The surface at stake is a mostly aromatic and polar patch on a chromo shadow domain-containing protein from the aphid Macrosiphum euphorbiae. It combines exposed strands with neighboring loops, and lysines sit among its tyrosines and asparagines. Chromo shadow domains are best known from HP1-type chromatin proteins, where they mediate protein pairing and partner binding.

Target sequence: MANIATPTTKSFYVFNGFEAGLKPRDIINLKNYNGQNYFLIKWWKTEDPTFVKTEVANARCPLLVCEFYQKHTVFKGATILSKGKRNLT

In the strands, the patch includes Ile28, Asn29, Lys31, Asn32, Tyr33, Tyr38, Leu40 and Phe51; in the loops, Lys10, Ser11, Tyr13, Val14 and Asn34. The binder is a nanobody, which meets its target mainly through three loops, CDR1, CDR2 and CDR3. Its residues are numbered sequentially along the chain.

Starting binder: QVQLVQSGGGLVQAGGSLRLSCAASVRLFRIFTIGWYRQAPGKQRELVADIFGGDEINYADSGKGRFTISRDNAKNTVYLQMNRLKPEDTAVYYCHADLVSSDEPDAWGQGTQVTVSS

Computed backbone of the complex, before any changes:
């Protein structure tokens, strides 16, 4: 019974998937830390998503970035792309 | 459900050192940032240092050069090494974790008093 109540506890662990040669699967969140925006990217062949600077994702997986904005912001009336604009929903 | 268990702290003379510890009760990939805030009497709680993701670290100016934040991934624990302590460092120090989901509330430790006597 315990295995369904307690997923394996893991060390605090962050991969930059592009540096590890992983293929991005999906972008699932956007967060800000200390003035820098990060996408949370889900990778093929791993369970754990990792944060990637938006500039890096824009360059390395632009189609996924476009899909994220179309799916989560444009059709809901909010803009995530900020050149001084707020991306609130 | 996220619990942050703090240890360390206490009374020390100016110029001395203390090490604070904060152990997280959950898998760390659920945590966006983890670190330390402090609050002196009559003042607002202020950031001291935090760690985002892998090795990205931010230090507030008040402790820069004197404080070092580090983590032990195997123990899900973050440490704040405080050197050359000054009386103005006297405060309650709180461990804080911001979670990956923006819909979940932040987690806070119970607080520990650090008192630096002159």

Every structure and every binding effect described here is the output of a structure prediction model, not of a laboratory test. Each candidate is compared with the running best, which at first is the starting binder. The model gives that binder no dependable placement on the target, so its contacts cannot yet be read.

### Candidate 1: position 27

Problem: In CDR1, p.Arg27Thr replaces a long, positively charged side chain with a small polar one. What the arginine touches is unknown. Consider the swap. Does it raise, lower, or preserve binding to the target?

Solution: Preserves it, by the model's estimate. Thr27 has no dependable placement either, so no contact explains the result. The running best stands.

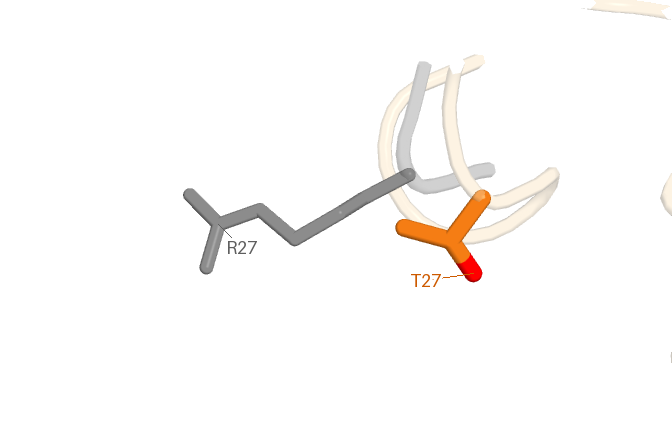
Close-up of p.Arg27Thr, with the old side chain gray and the new one orange; no target residue is close enough to be drawn. In every panel, a dashed line is a polar contact in that particular model; the text goes by what most predictions agree on, which may be fewer bonds.

### Candidate 2: position 50

Problem: Asp50 opens CDR2, and its contacts in the running best are unresolved. The swap p.Asp50Ile trades its negative charge for a greasy, branched side chain. Characterise the binding outcome.

Solution: Impaired binding, as predicted. The isoleucine's own contacts remain unresolved. Loss of the charge is a possible reason, but no reliable pose supports it yet. The running best stands.

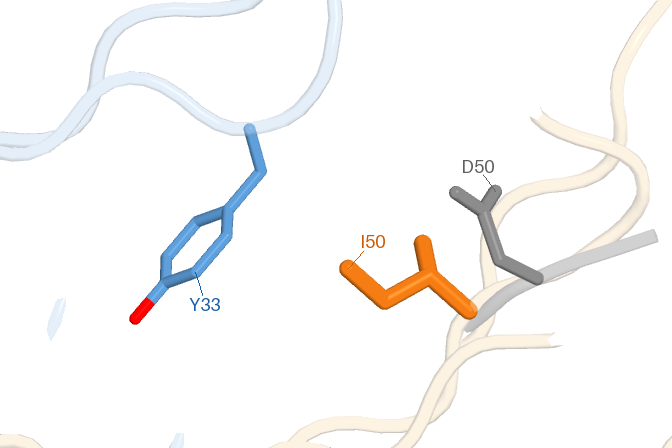
Close-up of p.Asp50Ile, with the target's Tyr33 drawn.

### Candidate 3: positions 50 and 56

Problem: This candidate pairs p.Asp50Ile with p.Glu56Tyr, also in CDR2. Together they remove two negative charges and add an aromatic ring. Neither old residue has a readable contact. Would the pair disrupt binding to the target?

Solution: Yes, binding is predicted to be disrupted. Again no pose can be trusted. Since p.Asp50Ile alone is also predicted to weaken binding, the tyrosine at least doesn't appear to rescue it; its separate effect is unknown. The running best stands.

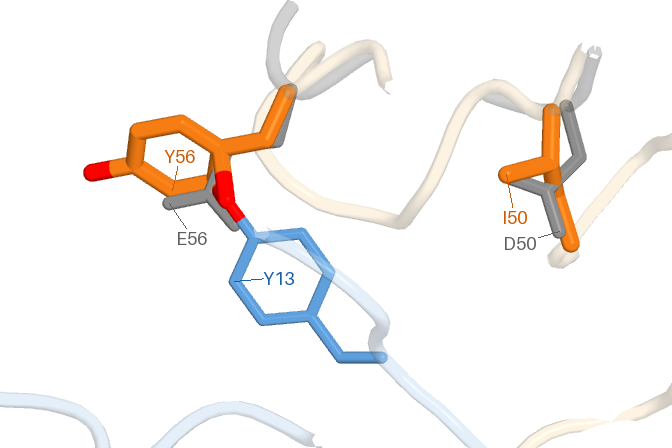
Close-up of p.Glu56Tyr and p.Asp50Ile, with the target's Tyr13 drawn.

### Candidate 4: position 53

Problem: Gly53 lies in the middle of CDR2 and has no side chain to offer; its surroundings are unresolved. The swap p.Gly53Ile gives it a bulky hydrophobic one. What's the effect on binding to the target?

Solution: Positive, and by a large predicted margin. The model now settles on a pose. Ile53 rests against the target's Tyr13 and Phe51, while its backbone hydrogen-bonds to Ser11. The likely reason is that a hydrophobic side chain now meets two aromatic residues where glycine had nothing to give. The swap is carried forward.

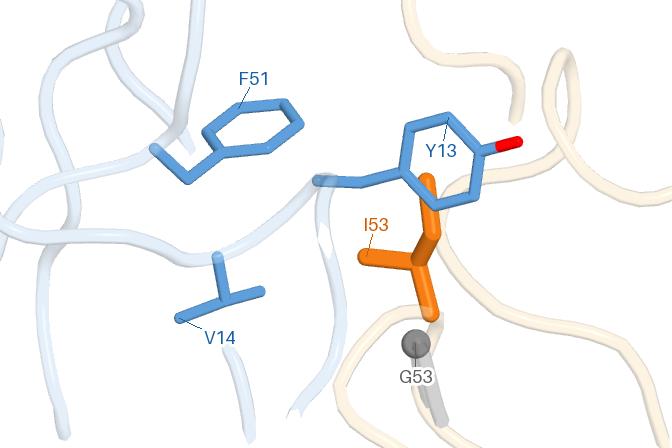
Close-up of p.Gly53Ile, with the target's Tyr13, Val14 and Phe51 drawn.

### Candidate 5: position 29

Problem: With a settled pose, contacts become readable. Phe29, in CDR1, lies against the target's Tyr13. The swap p.Phe29Ala cuts its ring back to a methyl group. Claim: the p.Phe29Ala variant is a better binder than the running best. Agree or disagree?

Solution: Disagree; it's predicted to be about equal. Ala29 still touches Tyr13, which suggests that the full ring isn't needed here. The running best stands.

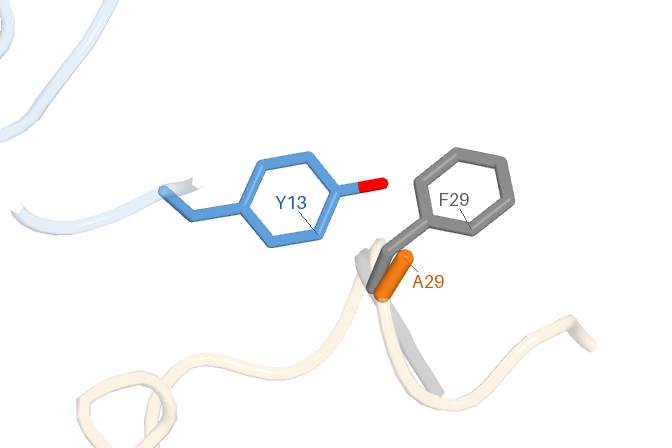
Close-up of p.Phe29Ala, with the target's Tyr13 drawn.

### Candidate 6: position 50

Problem: Asp50 can now be seen hydrogen-bonding to the target's Tyr33 and lying against it. The swap p.Asp50Asn keeps nearly the same size and stays polar, but drops the negative charge. What's the likely effect?

Solution: Likely a loss in binding, and a large one in the model's view. Asn50 has no dependable placement on the target. Because size barely changes, the missing charge is the natural suspect. The running best stands.

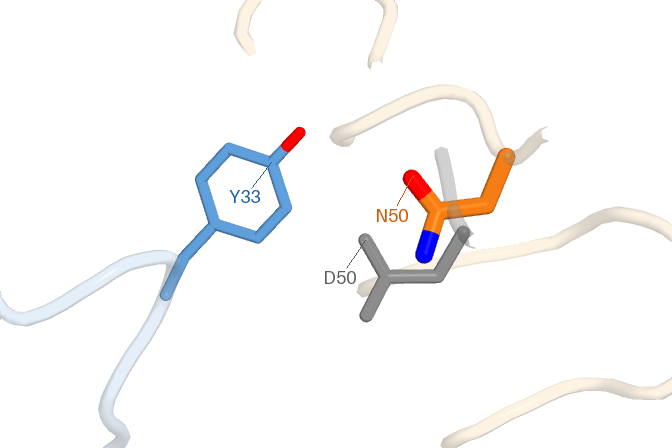
Close-up of p.Asp50Asn, with the target's Tyr33 drawn.

### Candidate 7: position 55

Problem: Further along CDR2, Asp55 only grazes the target's Ser11. The swap p.Asp55Asn again removes a negative charge at almost constant size. Consider it. Does it raise, lower, or preserve binding to the target?

Solution: Lowers it, with a large predicted drop. The confident pose is lost, so Asn55 has no contacts to report. The missing charge may matter, but so slight a contact with Ser11 doesn't explain a drop of this size. The running best stands.

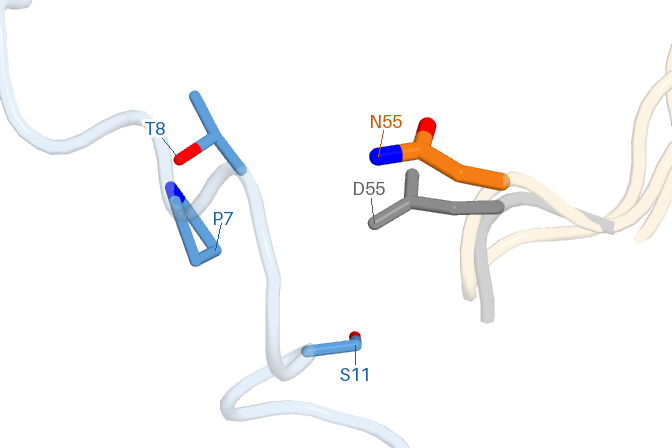
Close-up of p.Asp55Asn, with the target's Pro7, Thr8 and Ser11 drawn.

### Candidate 8: position 102

Problem: Ser102, in CDR3, makes only marginal contact with the target's Asn29. The swap p.Ser102Pro replaces a small polar side chain with a rigid ring. Characterise the binding outcome.

Solution: Improved binding, as predicted. Pro102 now sits firmly against Asn29. The likely reason is the additional nonpolar surface the ring brings to that contact. The swap is carried forward, joining p.Gly53Ile.

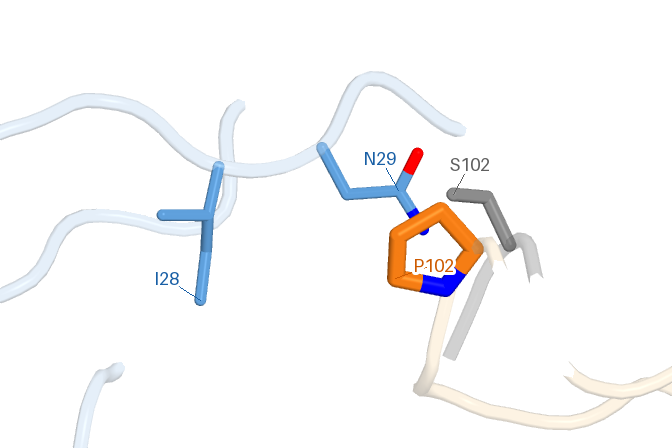
Close-up of p.Ser102Pro, with the target's Ile28 and Asn29 drawn.

### Candidate 9: position 99

Problem: Leu99, also in CDR3, reaches the target through its backbone, which hydrogen-bonds to Lys31. The swap p.Leu99Pro changes the side chain to a ring that closes back on the backbone. Would it disrupt binding to the target?

Solution: No, binding looks undisturbed in the prediction. Pro99 keeps the backbone hydrogen bond to Lys31. Since the contact doesn't depend on the side chain, the swap probably costs little. The running best stands.

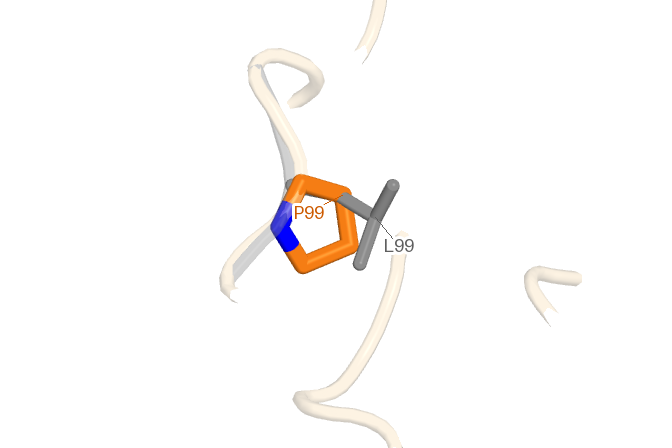
Close-up of p.Leu99Pro; no target residue is close enough to be drawn.

### Candidate 10: position 50

Problem: Asp50 still hydrogen-bonds to the target's Tyr33 and lies against it. The swap p.Asp50Leu offers a hydrophobic side chain instead. What's the effect on binding to the target?

Solution: Negative, according to the model. Leu50 holds no lasting contact with the target. Leucine's side chain cannot hydrogen-bond, which probably accounts for at least part of the loss. The running best stands.

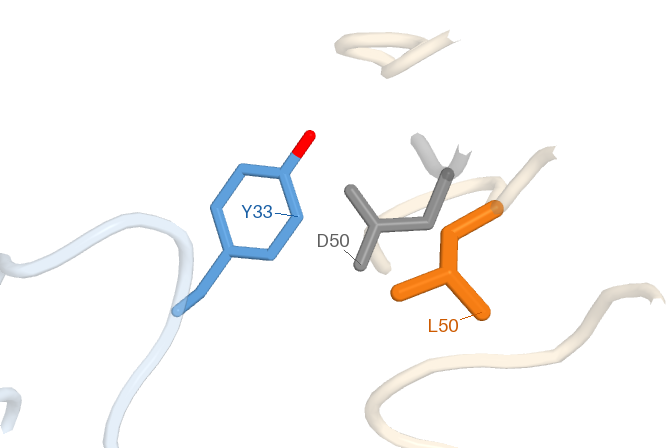
Close-up of p.Asp50Leu, with the target's Tyr33 drawn.

### Candidate 11: positions 52 and 100

Problem: Phe52, in CDR2, nestles against the target's Val14, Tyr33 and Tyr38. Val100, in CDR3, lies against Phe51, and its backbone hydrogen-bonds to Asn29. This candidate combines p.Phe52Val with p.Val100Gln. Claim: the variant is a better binder than the running best. Agree or disagree?

Solution: Disagree; it's predicted to bind far worse. Neither new residue has a dependable placement. One swap removes an aromatic ring and the other puts a polar side chain in a hydrophobic spot, so either could be responsible; the pair can't say which. The running best stands.

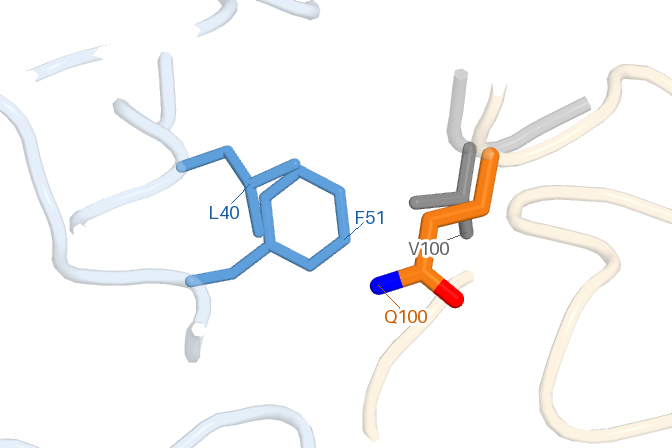
Close-up of p.Val100Gln, with the target's Leu40 and Phe51 drawn.

### Candidate 12: positions 29 and 52

Problem: Here p.Phe29Ser joins p.Phe52Leu. In the running best, Phe29 touches the target's Tyr13, and Phe52 touches Val14, Tyr33 and Tyr38. What's the likely effect?

Solution: Likely a loss in binding, and a large one as modelled. Yet Ser29 still touches Tyr13, Leu52 still touches all three of its neighbors, and Val100 even gains contact with Leu40. The contacts therefore don't explain the drop. Losing the ring at 52 is one suspect, but the swaps aren't separated. The running best stands.

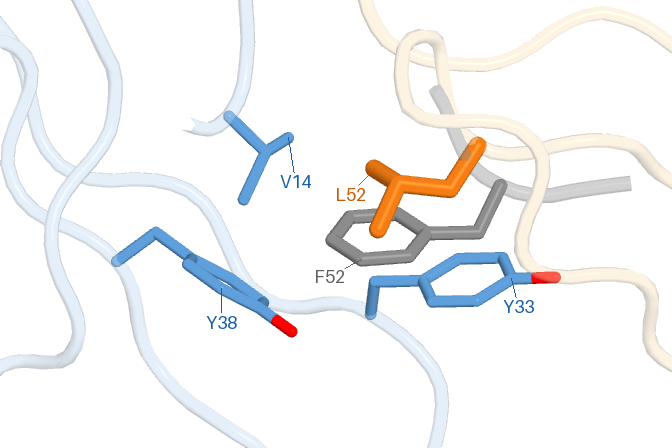
Close-up of p.Phe52Leu, with the target's Val14, Tyr33 and Tyr38 drawn.

### Candidate 13: position 57

Problem: Ile57, late in CDR2, just brushes the target's Tyr33. Consider p.Ile57Thr, which makes the side chain more polar. Does it raise, lower, or preserve binding to the target?

Solution: Preserves it, the model predicts. Thr57 brushes Tyr33 in the same way. So light a contact probably leaves little to lose. The running best stands.

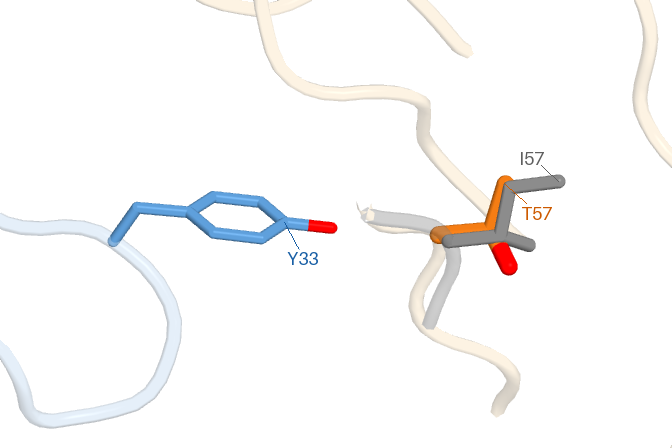
Close-up of p.Ile57Thr, with the target's Tyr33 drawn.

### Candidate 14: positions 32 and 58

Problem: Phe32, in CDR1, lies against the target's Lys31, Asn32, Tyr33 and Phe51. Asn58, at the end of CDR2, lightly meets Tyr33 and Asn34. The swaps p.Phe32Lys and p.Asn58Lys place a positive charge at both positions. Characterise the binding outcome.

Solution: Strongly impaired binding, as predicted. Neither lysine has a dependable placement. At 32, a lost ring and a positive charge near the target's Lys31 are plausible causes, but the share of p.Asn58Lys is unknown. The running best stands.

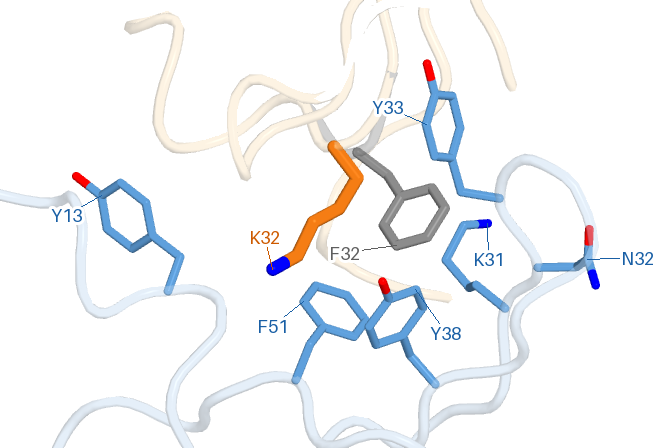
Close-up of p.Phe32Lys, with the target's Tyr13, Lys31, Asn32, Tyr33, Tyr38 and Phe51 drawn.

### Candidate 15: positions 50 and 57

Problem: This candidate joins p.Asp50Arg, which reverses a charge, with p.Ile57Met. Asp50 hydrogen-bonds to the target's Tyr33 and lies against it; Ile57 brushes the same tyrosine. Would the pair disrupt binding to the target?

Solution: Yes, binding is predicted to be disrupted. Arg50 still lies against Tyr33 but without the hydrogen bond, and Met57 brushes it as before. Glu56 gains a backbone hydrogen bond to Tyr33, which evidently doesn't compensate. The lost negative charge at 50 is the likelier cause, though the swaps come together. The running best stands.

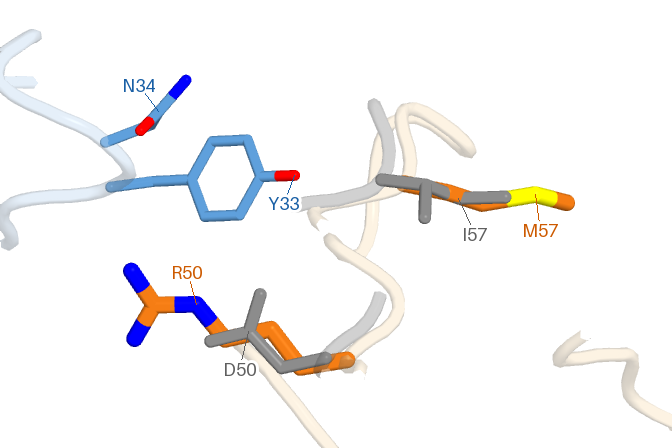
Close-up of p.Asp50Arg and p.Ile57Met, with the target's Tyr33 and Asn34 drawn.

### Candidate 16: position 50

Problem: The swap p.Asp50Trp puts a large aromatic side chain where Asp50 hydrogen-bonds to the target's Tyr33 and lies against it. What's the effect on binding to the target?

Solution: Negative, and strongly so in the prediction. Trp50 does lie against Tyr33, but the hydrogen bond is gone. Aromatic contact alone doesn't seem to replace a small, charged side chain here. The running best stands.

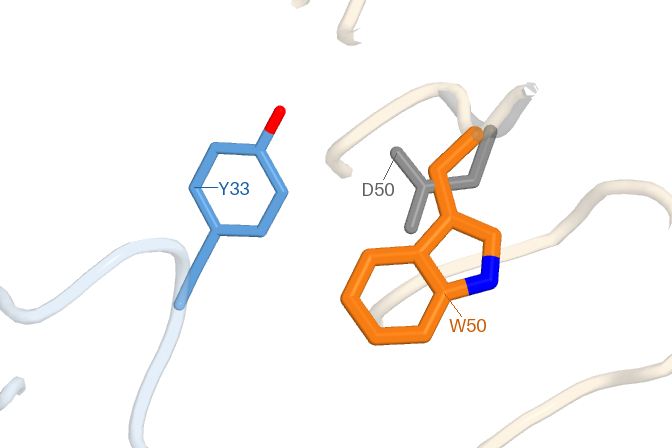
Close-up of p.Asp50Trp, with the target's Tyr33 drawn.

### Candidate 17: positions 32 and 57

Problem: Phe32 lies against the target's Lys31, Asn32, Tyr33 and Phe51, and Ile57 brushes Tyr33. The candidate carries p.Phe32Arg and p.Ile57Leu. Claim: the variant is a better binder than the running best. Agree or disagree?

Solution: Disagree; it's predicted to bind far worse. Neither new residue has a dependable placement. Ile57 to leucine is a mild change, so suspicion falls on replacing the ring at 32 with a positive charge, though this pair doesn't prove it. The running best stands.

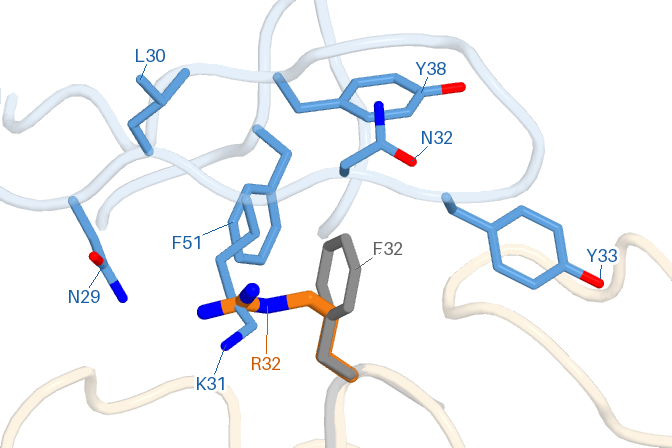
Close-up of p.Phe32Arg, with the target's Asn29, Leu30, Lys31, Asn32, Tyr33, Tyr38 and Phe51 drawn.

### Candidate 18: positions 28 and 29

Problem: Leu28, in CDR1, has no lasting contact with the target, while its neighbor Phe29 lies against Tyr13. The candidate combines p.Leu28Glu with p.Phe29Ala. What's the likely effect?

Solution: Likely a gain in binding, by the model's estimate. Glu28 hydrogen-bonds to Tyr13 and lies against it, and Ala29 keeps its own contact there. Because p.Phe29Ala alone is predicted to be neutral in an earlier background, the new glutamate contact is the probable source, though p.Leu28Glu isn't tested alone. Both swaps are carried forward.

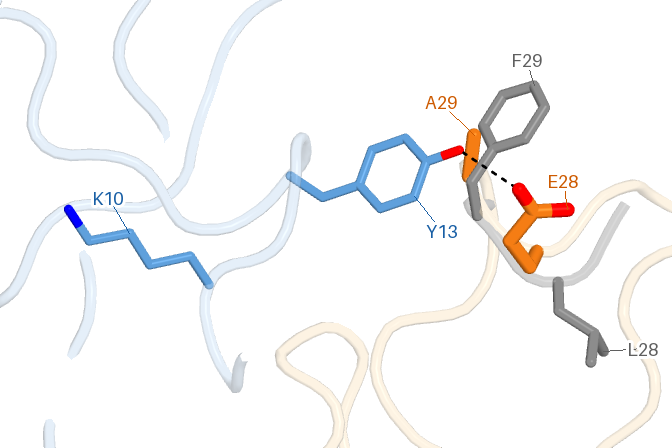
Close-up of p.Phe29Ala and p.Leu28Glu, with the target's Lys10 and Tyr13 drawn.

### What this target wants from a binder

The overall best is this last candidate, which carries p.Leu28Glu, p.Phe29Ala, p.Gly53Ile and p.Ser102Pro. It is predicted to be far better than the starting binder, with a confident pose.

Final binder: QVQLVQSGGGLVQAGGSLRLSCAASVREARIFTIGWYRQAPGKQRELVADIFIGDEINYADSGKGRFTISRDNAKNTVYLQMNRLKPEDTAVYYCHADLVSPDEPDAWGQGTQVTVSS

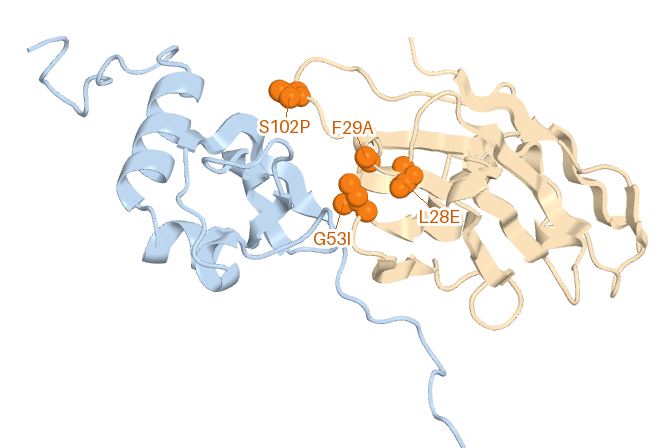
The whole final complex, target pale blue and binder pale orange, with the side chains that differ from the start as orange spheres.

The predictions favor a hydrophobic side chain at 53, against the target's Tyr13 and Phe51, and a proline at 102, against Asn29. They favor aspartate at 50, beside Tyr33: every replacement tried there, whether greasy, neutral and polar, aromatic or positive, is predicted to weaken binding. Asp55 also appears worth keeping, although its contacts don't show why.

Phenylalanine looks best kept at 32 and 52, and valine at 100, where they meet largely aromatic or hydrophobic parts of the target. That advice is less certain, because those positions change only in combination with others. A positive charge at 32 looks especially unwise. Glutamate at 28 looks useful for reaching Tyr13, with similar doubt.

Some positions are forgiving. Alanine serves at 29, threonine at 57, and proline at 99, where the backbone makes the contact with Lys31. Asp98 forms a modelled salt bridge with that same lysine, but it is never varied, so its importance remains an open question.